# Side-chain changes in a minibinder against a Streblomastix SH3 protein

The target was an SH3 domain-containing protein from Streblomastix strix, possibly just one domain of the full protein.

Target sequence: MQTLVELFEVISDYPGKIDDEQYIPVKQGDVDRLIKRDLVYYTVEKGGRKGKVPNGKLKKYEGNKSLSQSQTIS

Starting design, a 76-residue minibinder: SNLVEQEIIETARQLGEEVDASPENLVREVRETPAGQADQLIAQLRRELADVKSPKVARLITRFRNLVIRYKRLQQ

Computed backbone of the complex, before any changes:
């Protein structure tokens, strides 16, 4: 379904794991696509790169509201 | 009344502190998964445990998994 893409915003930096490339680095403010929901980590896609991020580093991104929020930040 | 559920909530809180897991999502997944599907939660925790380097995090995930097993058996 074309509109079933779930987006998550990174709310704080995560450096990944040095010895495990299954975990990817992300930065606060990144908007990533959800690939797989697990209990401790989510698997997300960032610019074609796929990997795990702790799910407490992520919040659901409400795409329609982001434009309004951006205007109020300036 | 539900001592196992209380321990699940506390363990989820500790996981949130250790690895930035969402305690609210952890507890929600446990509460909302039917007992007949609990094997999926347990398998997910087992797979996540396999990648953990920290003994403290491993112990917390193991404890959480064992609590989920006990909790779901009580629902049957």
């Amino acid at each position: 379904m074309q509109t079933l893409v779930e987006l998550f915003e990174v709310i704080s930096d995560y450096p990944g794991k040095i010895d495990d490339e299954q975990y990817i680095p992300v930065k606060q403010g990144d908007v990533d696509r959800l690939i797989k929901r697990d209990l401790v980590y989510y698997t997300v896609e960032k610019g074609g790169r796929k990997g795990k991020v702790p799910n407490g580093k992520l919040k659901k991104y409400e795409g329609n509201k982001s434009l309004s929020q951006s205007q109020t930040i300036s | 009344s539900n001592l196992v559920e209380q321990e699940i909530i506390e363990t989820a809180r500790q996981l949130g502190e250790e690895v930035d897991a969402s305690p609210e999502n952890l507890v929600r997944e446990v509460r909302e998964t039917p007992a007949g599907q609990a094997d999926q939660l347990i398998a997910q925790l087992r797979r996540e445990l396999a990648d953990v380097k920290s003994p403290k995090v491993a112990r917390l995930i193991t404890r959480f998994r064992n609590l989920v097993i006990r909790y779901k058996r009580l629902q049957q």

The site comprised a target loop (Asp38, Leu39, Val40), its flanking strand residues (Arg37, Tyr41, Tyr42), the stretch from Pro54 to Lys57 and, on another loop, Lys17. All structures and binding outcomes here were computed, not measured. Each trial was made on the best design so far, called the reference, and compared with it.

## Trial 1

Changing the binder's Ala21 to Tyr was predicted to leave binding about the same, and it was not kept. Both side chains lay against the target's Val40 from this loop position, and the larger ring found no additional partner.

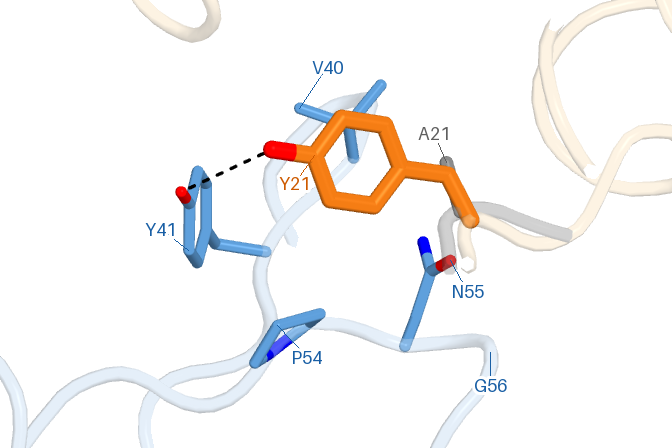
Ala21 to Tyr, with the old side chain in gray, the new one in orange and target residues, including Val40, Tyr41 and Pro54, in blue. Here and below, any dashes link polar atoms that lie close in one sampled model; the text goes by what most predictions agree on, which may be fewer bonds.

## Trial 2

Ala21 to Glu with Glu29 to Phe gave a predicted gain and became the reference. Position 21 still rested on the target's Val40. In helix 2, Glu29 had touched only the target's Leu39, whereas Phe29 also covered Asp38, and the binder's Asn25 gained hydrogen bonds to the backbone of both. An aromatic ring plausibly suited a leucine and an acidic neighbor better than a carboxylate did, though neither change was tested alone.

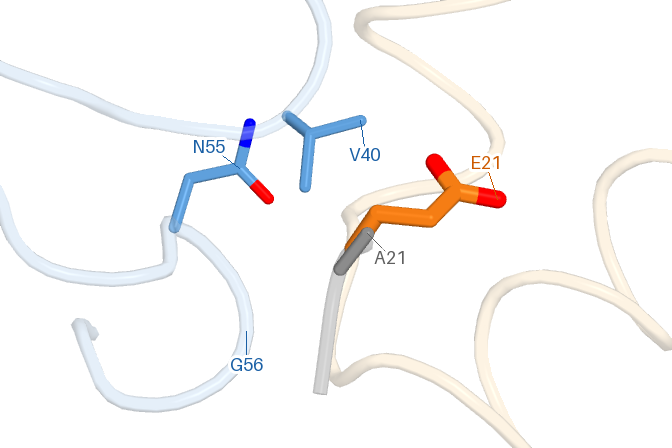
Ala21 to Glu beside the target's Val40, Asn55 and Gly56.

## Trial 3

With Glu21 to Ile and Arg47 to Gln, computed binding went up sharply, and both changes joined Phe29 in the reference. Ile21 kept the contact with the target's Val40, perhaps benefiting from the removal of a charge beside that nonpolar side chain. Position 47, in helix 3, had no stable target contact before or after, so the contacts did not reveal which change mattered.

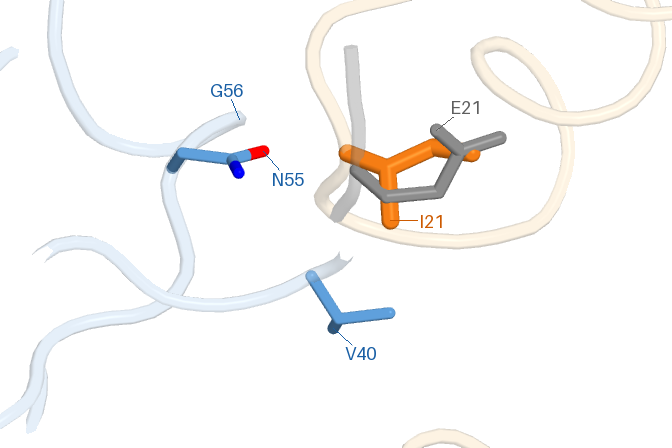
Glu21 to Ile with the target's Val40, Asn55 and Gly56.

## Trial 4

Phe29 to Tyr and Glu48 to Phe were together predicted to be harmless but no better, and the reference stood. Tyr29 hydrogen-bonded to the backbone of the target's Arg37. In helix 3, Phe48 gave up the glutamate's hydrogen bond to the target's Val40 backbone, but removed a like charge near Asp38 and reached Pro54. These gains and losses may have cancelled.

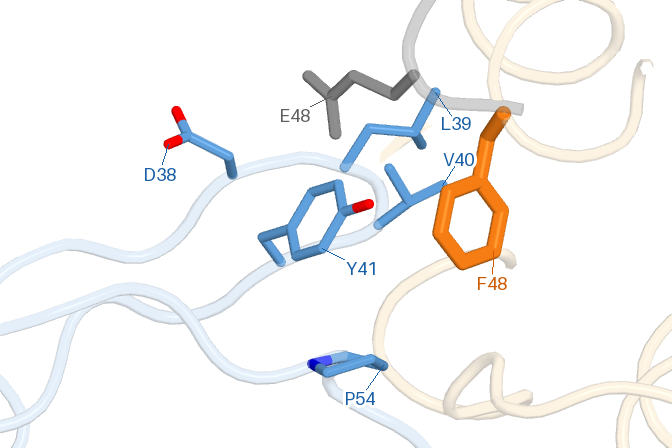
Glu48 to Phe near the target's Asp38, Val40, Tyr41 and Pro54.

## Trial 5

Leu45 to Asn was predicted to impair binding severely. The helix 3 leucine had only grazed the target's Leu39 and Val40. Asn45 settled against Leu39, the binder shifted, and its Asn25 lost hydrogen bonds to the target's Asp38, Leu39 and Tyr42. The leucine may have helped hold the binder in place despite its light contact.

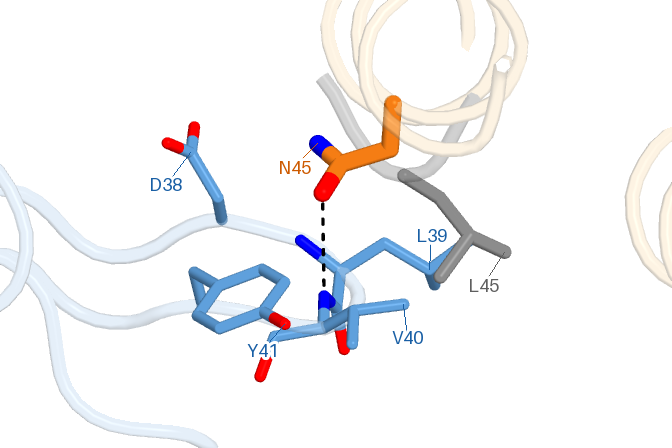
Leu45 to Asn by the target's Leu39 and Val40, with the old binder superimposed on the new pose.

## Trial 6

Asp20 to Ser with Glu48 to Ile brought a large predicted loss. In the binder's loop, Ser20 kept the backbone hydrogen bond with the target's Gly56 but lost the salt bridge to Lys57. Ile48 still lay against the target's Val40 and Tyr41, but could not hydrogen-bond to the Val40 backbone. Either missing polar interaction could have contributed.

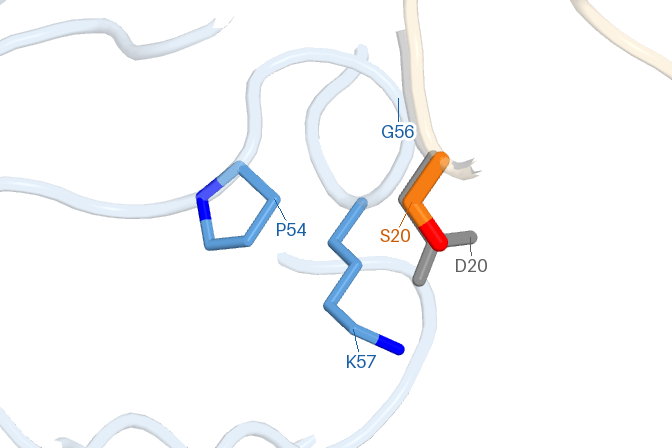
Asp20 to Ser with the target's Pro54, Gly56 and Lys57.

## Trial 7

After Phe29 to Arg and Glu48 to Ala, computed binding went down steeply. Phe29 had spanned the target's Arg37, Asp38 and Leu39, while Arg29 met only Leu39. Ala48 still touched the target's Val40 but lost Tyr41 and the backbone hydrogen bond. The grip on the target loop appeared to loosen at both positions.

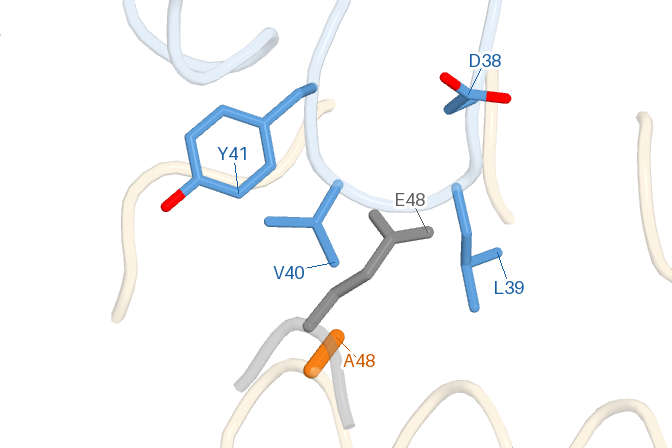
Glu48 to Ala facing the target's Asp38, Leu39, Val40 and Tyr41.

## Trial 8

Phe29 to Val, made alone, was predicted to be very harmful. Valine reached the target's Leu39 but not Arg37 or Asp38, and the binder's Asn25 lost its hydrogen bonds to the target backbone. Being nonpolar was apparently not enough here: the broad ring probably both covered the loop and supported the neighboring hydrogen bonds.

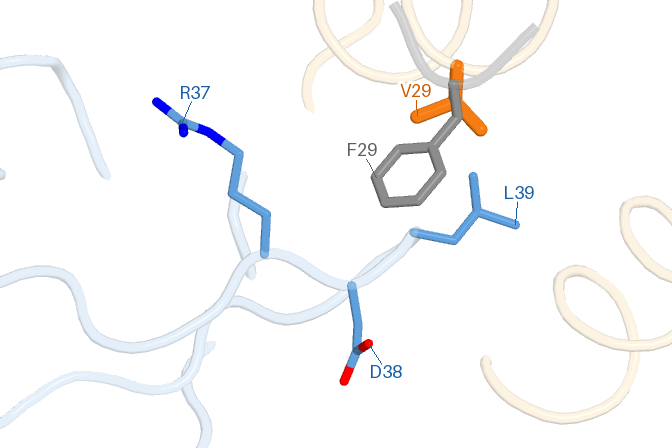
Phe29 to Val beside the target's Arg37, Asp38 and Leu39.

## Trial 9

Ile21 to Val and Asn25 to Ile together produced a large predicted loss. Val21 preserved the contact with the target's Val40. In helix 2, Ile25 lay against the target's Tyr42 and Asn55, but had no amide to hydrogen-bond with Tyr42 or the backbone of Asp38 and Leu39. Those missing bonds seemed the likelier cause, although the changes were not separated.

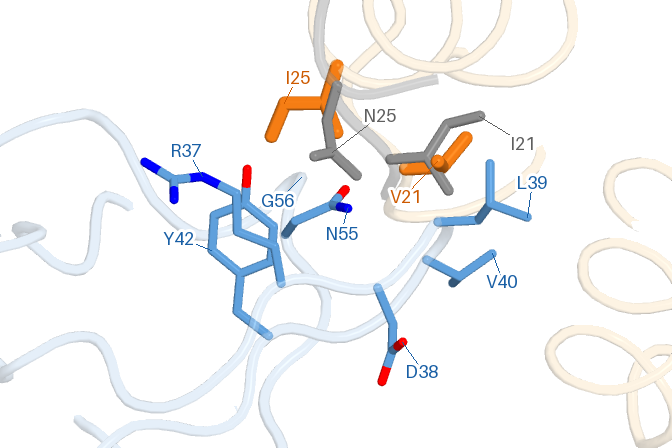
Asn25 to Ile and Ile21 to Val among the target's Asp38, Leu39, Val40, Tyr42 and Asn55.

## Trial 10

Changing Ile21 to Pro was predicted to impair binding greatly. Proline still touched the target's Val40, and the contacts offered no clear explanation. Its ring restricts the backbone and removes an amide hydrogen, which may have strained this binder loop.

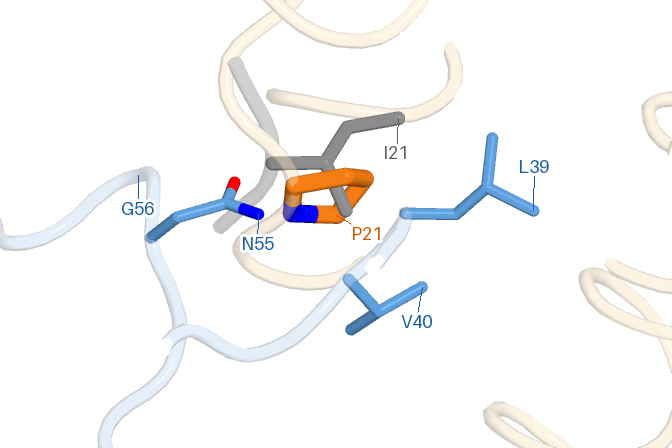
Ile21 to Pro near the target's Leu39, Val40, Asn55 and Gly56.

## Trial 11

Asp20 to His with Asn25 to Trp sent computed binding far down. The variant could not be placed reliably on the target, so its contacts were unknown. It lacked both the acid that had paired with the target's Lys57 and the small amide that had bonded to Asp38, Leu39 and Tyr42, and either absence could have mattered.

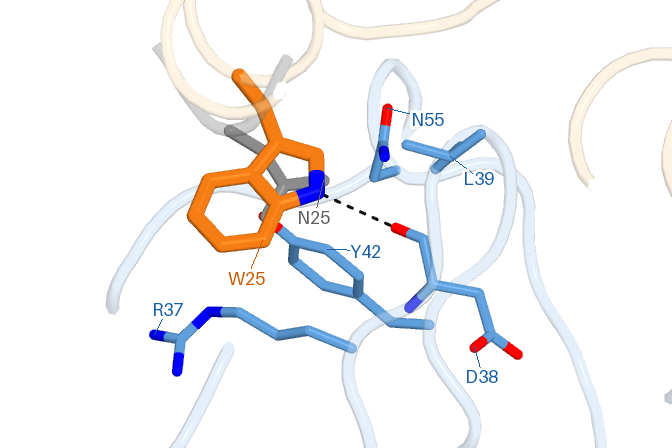
Asn25 to Trp with the target's Asp38, Leu39, Tyr42 and Asn55.

## Trial 12

Ile21 to Ala was predicted to improve binding, and the new reference carried Ala21, Phe29 and Gln47. The restored alanine still touched the target's Val40, which the binder's Val19 now reached too, while the binder's Leu26 and Leu45 closed onto the target's Leu39. The small methyl group may have let the surrounding helices sit more snugly.

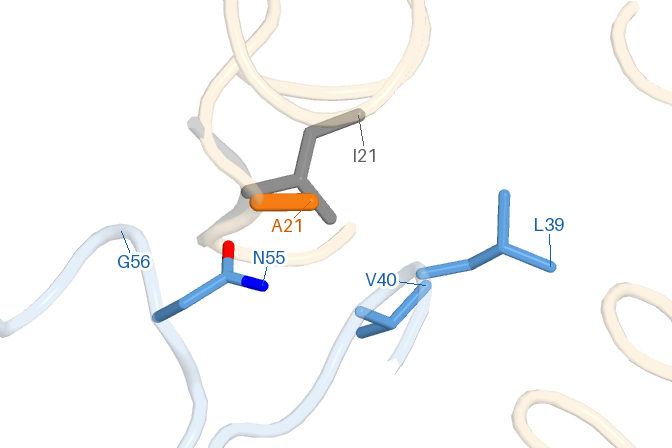
Ile21 to Ala beside the target's Leu39, Val40, Asn55 and Gly56.

## Trial 13

The pairing of Asn25 to Tyr and Glu48 to Met was predicted to be highly harmful. In the reference, both residues had hydrogen-bonded to the target backbone, Asn25 at Asp38 and Leu39, and Glu48 at Leu39, Val40 and Tyr41. No trustworthy bound arrangement emerged for the variant, so the loss of these anchors was only a plausible explanation.

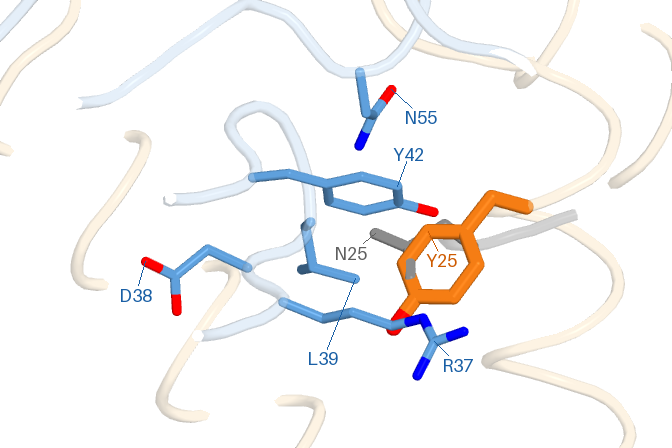
Asn25 to Tyr with the target's Asp38, Leu39, Tyr42 and Asn55.

## Trial 14

Leu26 to Tyr and Leu49 to Ile led to a large predicted loss. Leu26 in helix 2 had rested on the target's Leu39, and Leu49 in helix 3 on its Val40. The variant's placement was too uncertain to interpret. A bulkier ring or a differently branched side chain might have disturbed the fit around those target residues.

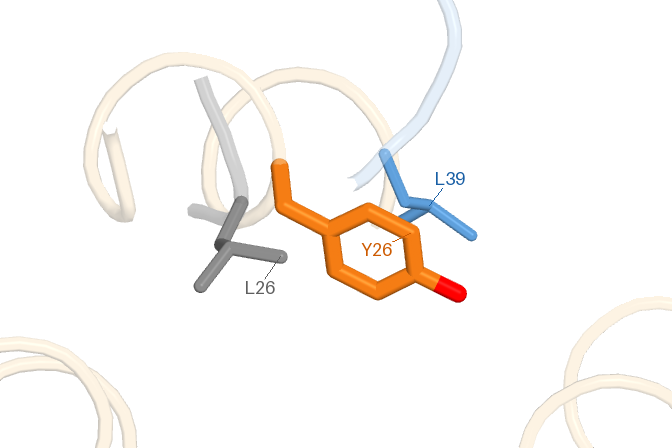
Leu26 to Tyr by the target's Leu39, with the variant superimposed on the earlier design's pose.

## Trial 15

With Glu48 to Met and Leu49 to Ile, computed binding fell a long way. Met48 retained only a contact with the target's Val40, without the glutamate's backbone hydrogen bonds. Ile49 had no consistent target contact, and the binder's Val19 also came away from Val40. Lost hydrogen bonding and thinner packing could both have played a part.

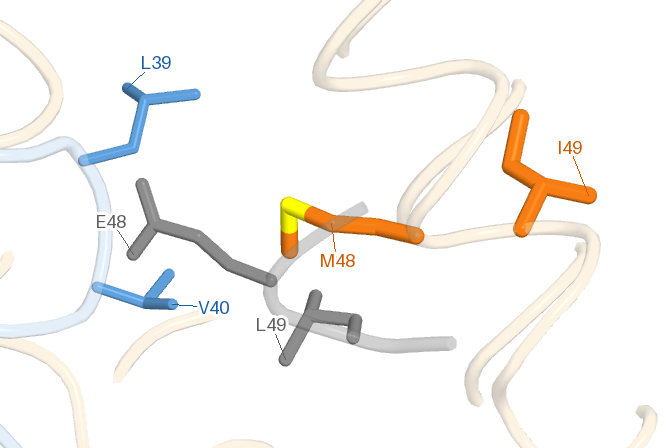
Glu48 to Met and Leu49 to Ile at the target's Leu39 and Val40, with the old binder superimposed on the new pose.

## Trial 16

Phe29 to Ile with Leu45 to Tyr was predicted to impair binding strongly. Ile29 touched the target's Leu39 but left Arg37 and Asp38 uncovered, much as valine had. Tyr45 simply kept the leucine's contact with Leu39. The resemblance to trial 8 pointed toward position 29, without excluding a cost from the tyrosine.

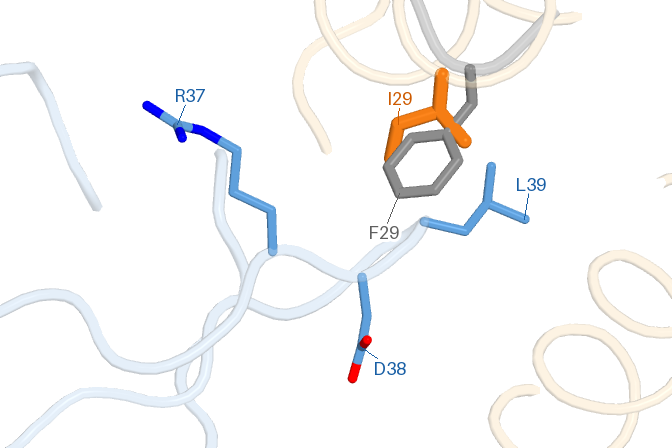
Phe29 to Ile facing the target's Arg37, Asp38 and Leu39.

## Trial 17

Arg28 to Gln left computed binding essentially unchanged and was not adopted. The helix 2 arginine had placed a positive charge near the target's Arg37, which glutamine only brushed. Any repulsion may have been weak to begin with, perhaps because water screened it.

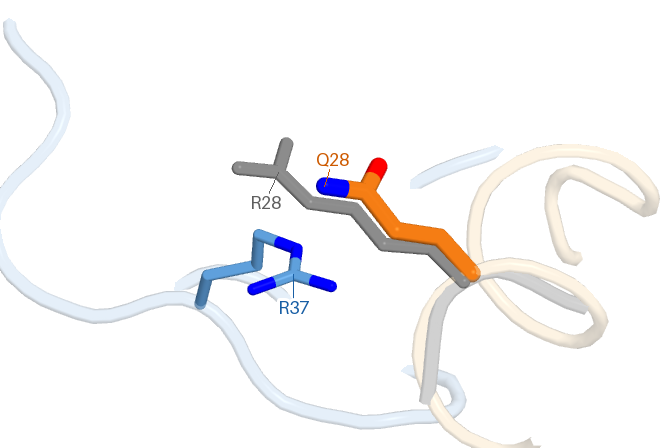
Arg28 to Gln next to the target's Arg37.

## Trial 18

Asp20 to Ser and Leu45 to Phe gave a predicted loss. Ser20 again kept the backbone hydrogen bond with the target's Gly56 and gave up the salt bridge to Lys57. Phe45 touched the target's Val40 as well as the leucine's partner, Leu39. If that extra packing helped, it apparently did not offset the missing charge pair.

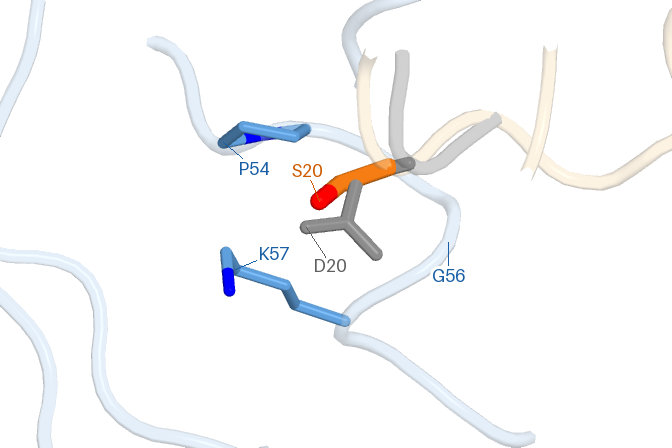
Asp20 to Ser alongside the target's Pro54, Gly56 and Lys57.

## The final design and what the predictions favored

The best design came from trial 12. It differed from the start by Glu29 to Phe and Arg47 to Gln, and showed a large predicted gain with a confidently modelled interface.

Final sequence: SNLVEQEIIETARQLGEEVDASPENLVRFVRETPAGQADQLIAQLRQELADVKSPKVARLITRFRNLVIRYKRLQQ

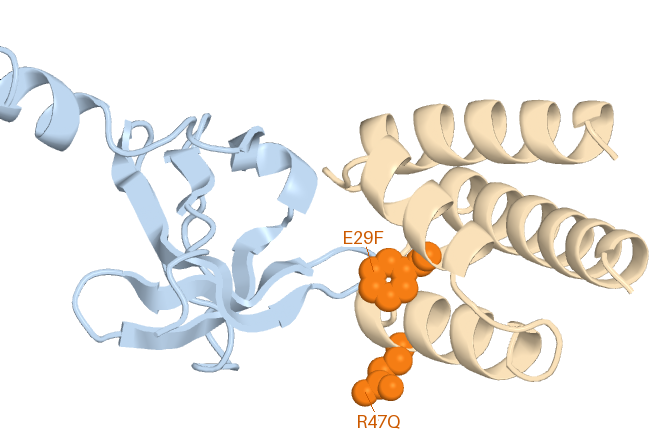
The whole final complex, with the target in pale blue, the binder in pale orange and the side chains that differ from the start as orange spheres.

The predictions favored a binder that surrounded the target's Leu39 and Val40 with nonpolar side chains while hydrogen-bonding to the backbone of the same loop. The binder's Leu26, Leu41 and Leu45 met Leu39, and its Val19, Ala21 and Leu49 met Val40. Binder position 29 did best with an aromatic ring, and at position 21 alanine outdid isoleucine.

The favored polar anchors on the binder were a small amide at 25, an acid at 20 facing the target's Lys57, and glutamate at 48, though all were tested only in paired changes. Phenylalanine at 48 was tolerated alongside Tyr29.

The predictions argued most directly against proline at 21, valine at 29 and asparagine at 45. They also disfavored combinations that replaced Asp20, Asn25 or Leu49, removed the ring at 29, or put alanine, isoleucine or methionine at 48.